Side-chain replacements in a nanobody against a DUF2064 protein

The target is a DUF2064 domain-containing protein from an unclassified member of candidate division Zixibacteria.

Target sequence: MKKIEPYAAVTSSVMSGTKNNDTVLAVCIQEVAEDGSELFIGDSFSPEEIKILHHAFVADTIVNILDIKGIDLHLFYGDFPETRKSISTILNYLTKKLKGKRADVLSNGLKVTALSEERWGQKMDAAFKRCFDDGYKHVLFIGSRTPTLKENLIKMALKLLKKSDAVFGPTVEGRYYLIGMSKKYQVELASFDWRSPNIYAEVANAFRERGLSWSEMEIWYAVEHPEDIEYLVRDINQFRLEGDELSAKETEMVLERILNR

Starting nanobody, numbered sequentially rather than by an antibody scheme: EVQLVESGGGVVQPGGSLRLSCAASGFKFLYFAMSWVRQAPGKGPEWVSSISSNGRDTLYADSVKGRFTISRDNSKNTLYLQMNSLRPEDTALYYCAKEKSFRPGVLTYSSQGTLVTVSS

No affinity experiment supports what follows; the structures and the outcomes are all predictions.

1. The replacement F102→M, in the nanobody's CDR3 loop, is predicted to impair binding. F102 lies against a helical surface of the target formed by V233, I236, E252, L255 and E256. Methionine is also hydrophobic, but this candidate yields no reliable pose, which suggests that a broad, rigid ring suits the surface better than a flexible chain. The starting sequence remains the working design.

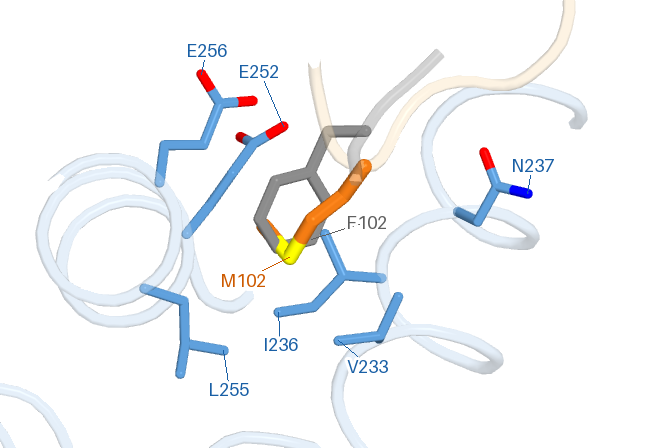
F102→M beside target V233, I236, E252 and L255, with the old side chain in gray, the new one in orange and target residues in blue. In every panel, a dashed line is a polar contact in that particular model; only those that persist from model to model count as bonds in the text.

2. With S101→K, one position earlier in CDR3, the nanobody is less likely to bind, by the model. S101 hydrogen-bonds to target N237 through its backbone, as lysine could in principle, but the candidate cannot be placed with confidence. A long, charged side chain may be uncomfortable near the target's nonpolar V233 and L259. Serine stays.

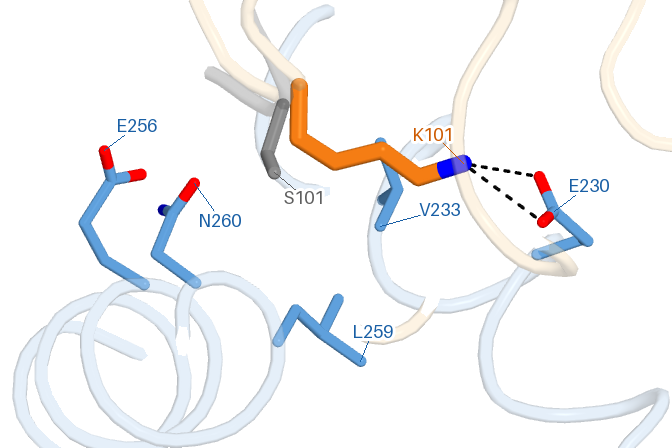
S101→K with target E230, V233, E256, L259 and N260.

3. Y31→F, in CDR1, leaves predicted binding about the same. The tyrosine rests against target F45, I229, E230 and L259. Phenylalanine gives up E230, keeps the others and adds S44 and P226, while nanobody S53 gains a hydrogen bond to target E230. These exchanges appear to balance, and the working design keeps Y31.

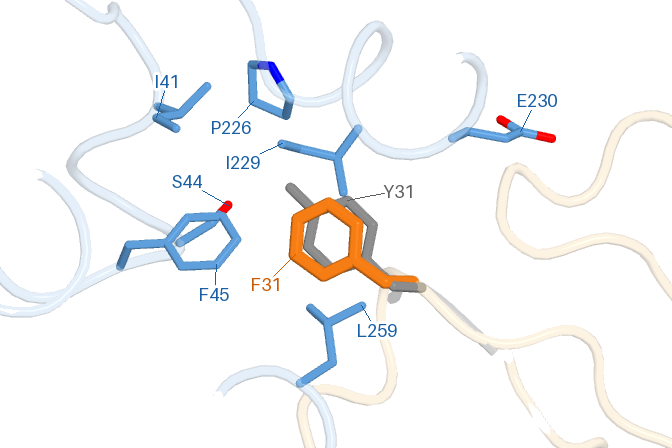
Y31→F among target S44, F45, P226, I229, E230 and L259.

4. The calculation strongly disfavors P104→Q in CDR3. The proline only grazes target N237, so its direct contact does not explain so large a loss, and the glutamine candidate has no dependable pose to inspect. Proline restricts the backbone and may help hold this loop in shape. It is retained.

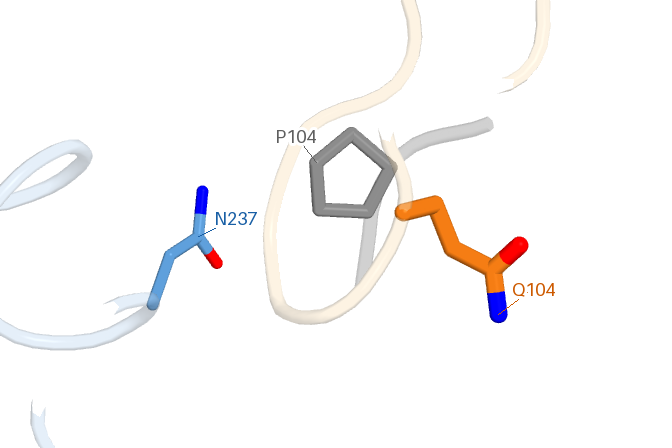
P104→Q next to target N237.

5. G26→L, at the start of CDR1, is inferior by the score. G26 makes only marginal contact with target N260 and R261, and with leucine the arrangement of the complex is uncertain. Glycine may allow a backbone shape or a close approach that leucine cannot. The working design is unchanged.

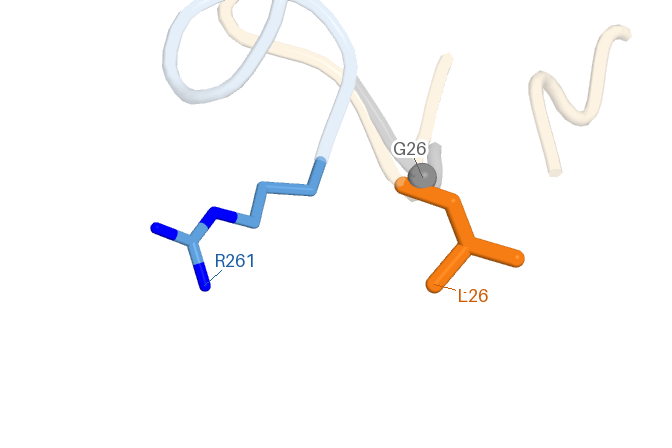
G26→L next to target R261.

6. S101→L is predicted to improve binding. Leucine preserves the backbone hydrogen bond to target N237 and adds packing against V233, L255 and L259. Nanobody R103 meanwhile loses its backbone hydrogen bond to target N237 and its salt bridge with E245, but also escapes the like charge of target R240. Covering the hydrophobic patch is the likely source of the gain, consistent with lysine's poor showing here. This candidate becomes the working design.

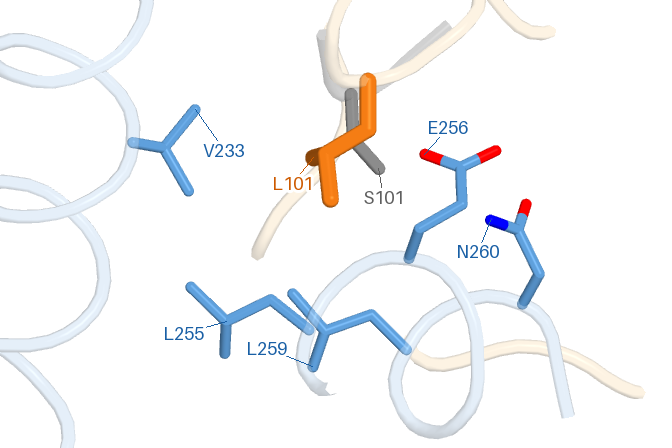
S101→L with target V233, L255, E256, L259 and N260.

7. F102→D makes the nanobody far less likely to bind, by the model. The ring that covers target V233, I236 and L255 is gone, and no convincing complex emerges. Aspartate offers little nonpolar surface and would bring a negative charge near target E252 and E256, which may be why it costs more than methionine does. F102 is kept.

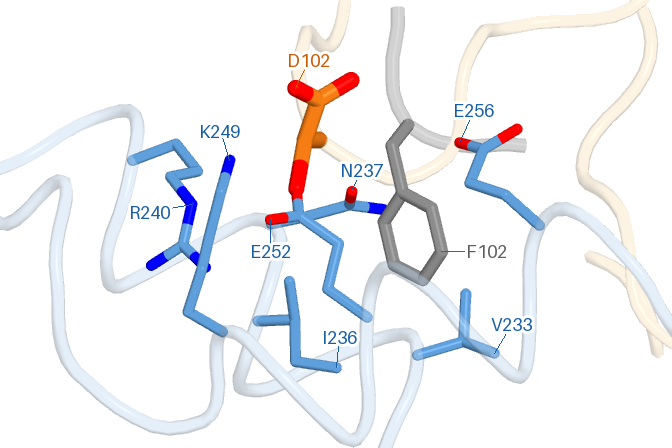
F102→D among target V233, I236, R240, K249, E252 and E256.

8. Y31→M is predicted to diminish binding sharply. In the working design, Y31 contacts target F45, I229, E230 and L259 and also hydrogen-bonds to the backbone of P226. The model cannot settle on a pose for the methionine candidate. Since phenylalanine is tolerated in candidate 3, the missing ring is a likelier cause than the missing hydroxyl. The replacement is dropped.

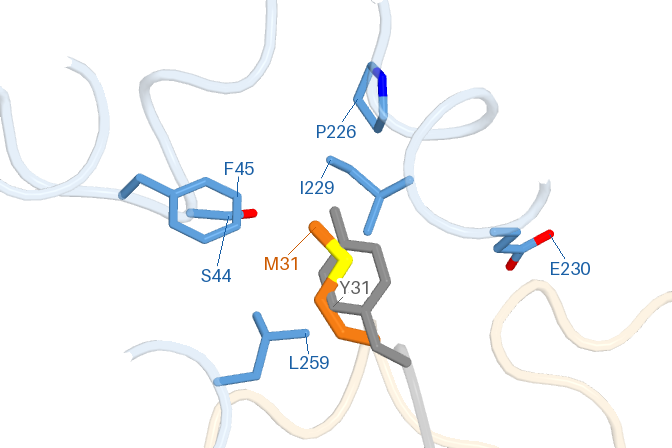
Y31→M with target F45, P226, I229, E230 and L259.

9. Y31→F, now in the presence of L101, is about level with the working design by the score. The ring still meets target F45, I229 and L259 and adds S44, but loses the E230 contact and the hydrogen bond to P226. New hydrogen bonds, from nanobody K28 to the target S44 backbone and from nanobody N54 to target E230, may compensate. The hydroxyl again looks dispensable, but with no net gain, tyrosine stays.

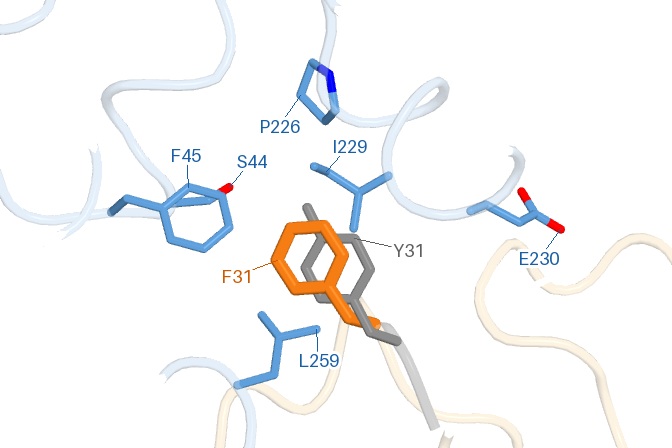
Y31→F beside target S44, F45, P226, I229, E230 and L259.

10. L101→F is heavily disfavored by the calculation. Leucine fits against target V233, L255 and L259, whereas the phenylalanine candidate has no trustworthy placement. Hydrophobicity alone is apparently not enough: serine seems too small to reach the patch, lysine too polar, and phenylalanine too bulky or rigid. L101 is carried forward.

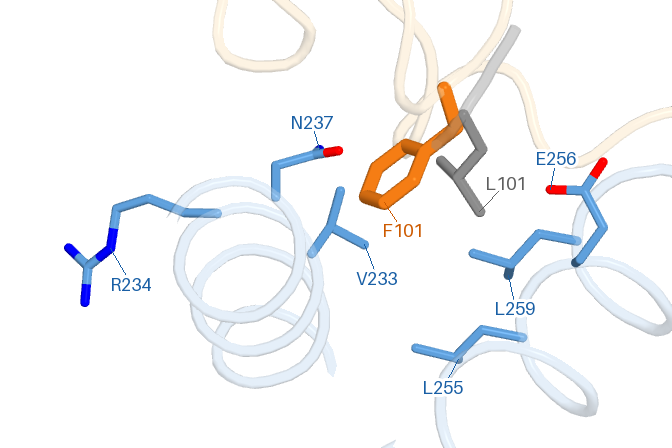
L101→F, laid onto the earlier design's pose, with target V233, R234, N237, L255 and L259.

11. Together, L30→R in CDR1 and S53→N in CDR2 are predicted to boost binding. Both original residues merely brush target E230. R30 forms a salt bridge with it, N53 remains at its fringe, and nanobody K28 gains a hydrogen bond to the backbone of target R261. The new charge pair is a plausible explanation, but neither replacement is tested alone, so the credit cannot be assigned. Both enter the working design.

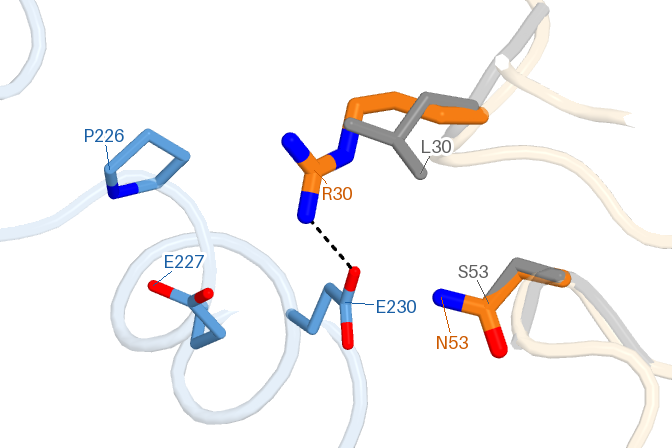
L30→R and S53→N near target P226, E227 and E230.

12. The candidate combining F27→Y in CDR1 with F102→T in CDR3 is inferior by the score. Either ring at position 27 lies against target N260. T102 keeps contact with target I236 and E252 and hydrogen-bonds to the latter, but no longer reaches V233, L255 or E256. Lost packing would agree with the other results at 102, although the effect of F27→Y cannot be separated. Neither replacement is kept.

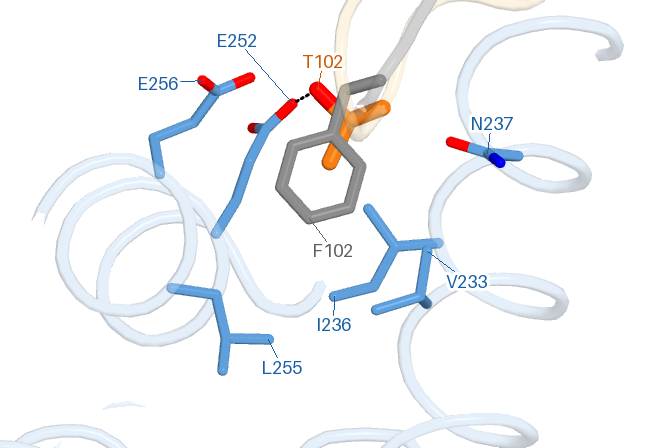
F102→T with target V233, I236, E252, L255 and E256.

13. Y31→R is predicted to impair binding severely. It removes the ring that lies against target F45, I229 and L259 and the hydroxyl available to the P226 backbone, and no credible pose results. Although target E230 is close, this site seems to need an aromatic face more than a positive charge. Y31 remains.

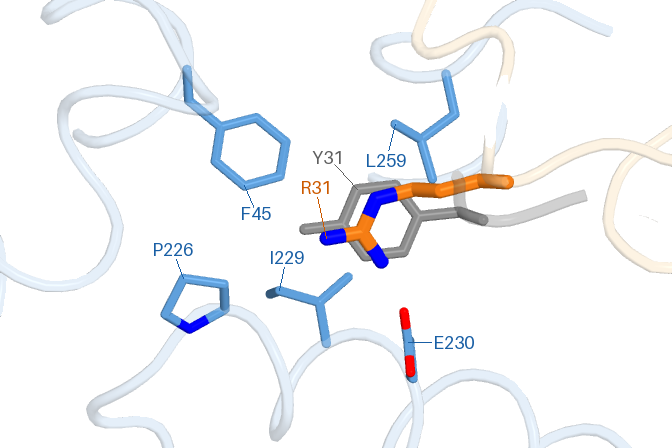
Y31→R among target F45, P226, I229, E230 and L259.

14. T108→D, near the end of CDR3, is favored by the calculation. Threonine has no consistent contact with the target, and aspartate only skims target N260. The contacts do not explain the gain, and an indirect effect on the loop is only a possibility. D108 joins the working design.

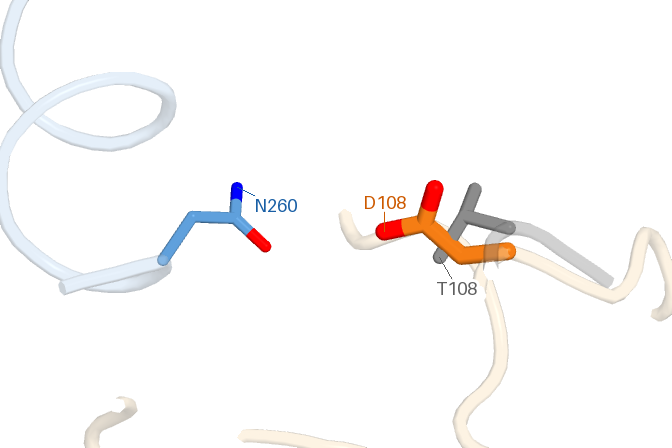
T108→D near target N260.

The best design of the series carries L30→R, S53→N, S101→L and T108→D. It is far superior to the start by the score, and its interface is modelled with confidence.

Final sequence: EVQLVESGGGVVQPGGSLRLSCAASGFKFRYFAMSWVRQAPGKGPEWVSSISNNGRDTLYADSVKGRFTISRDNSKNTLYLQMNSLRPEDTALYYCAKEKLFRPGVLDYSSQGTLVTVSS

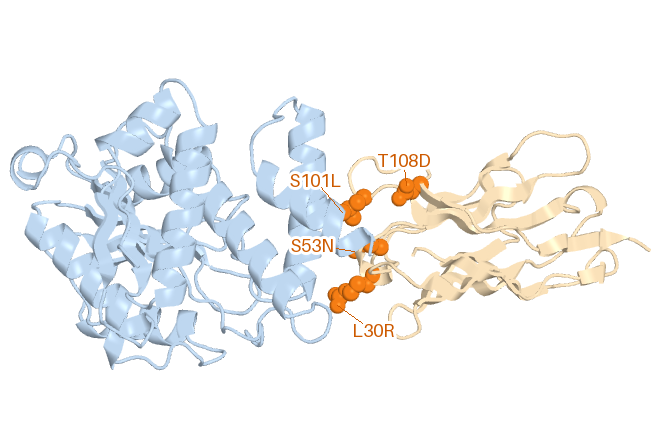
The whole final complex, with the target in pale blue, the nanobody in pale orange and the side chains that differ from the start as orange spheres.

For this target, the predictions favor well-fitted hydrophobic side chains bordered by polar contacts. Nanobody position 31 needs an aromatic ring, tyrosine or phenylalanine, against target F45, I229 and L259. Position 101 does best with a medium-sized aliphatic residue, leucine, on target V233, L255 and L259, and position 102 with phenylalanine across target V233, I236 and L255.

Around this core, nanobody K28 and R30 pair with target E49 and E230 respectively, and K28 also hydrogen-bonds to the target backbone at I258, L259 and R261. Nanobody F27, F32 and K98 gather around target N260, though none of these border residues is tested alone. The calculation prefers R30 and N53 as a pair, along with D108, and favors keeping G26 and P104 despite their modest contacts. It advises against methionine or arginine at 31, lysine or phenylalanine at 101, and giving up the ring at 102, especially for aspartate.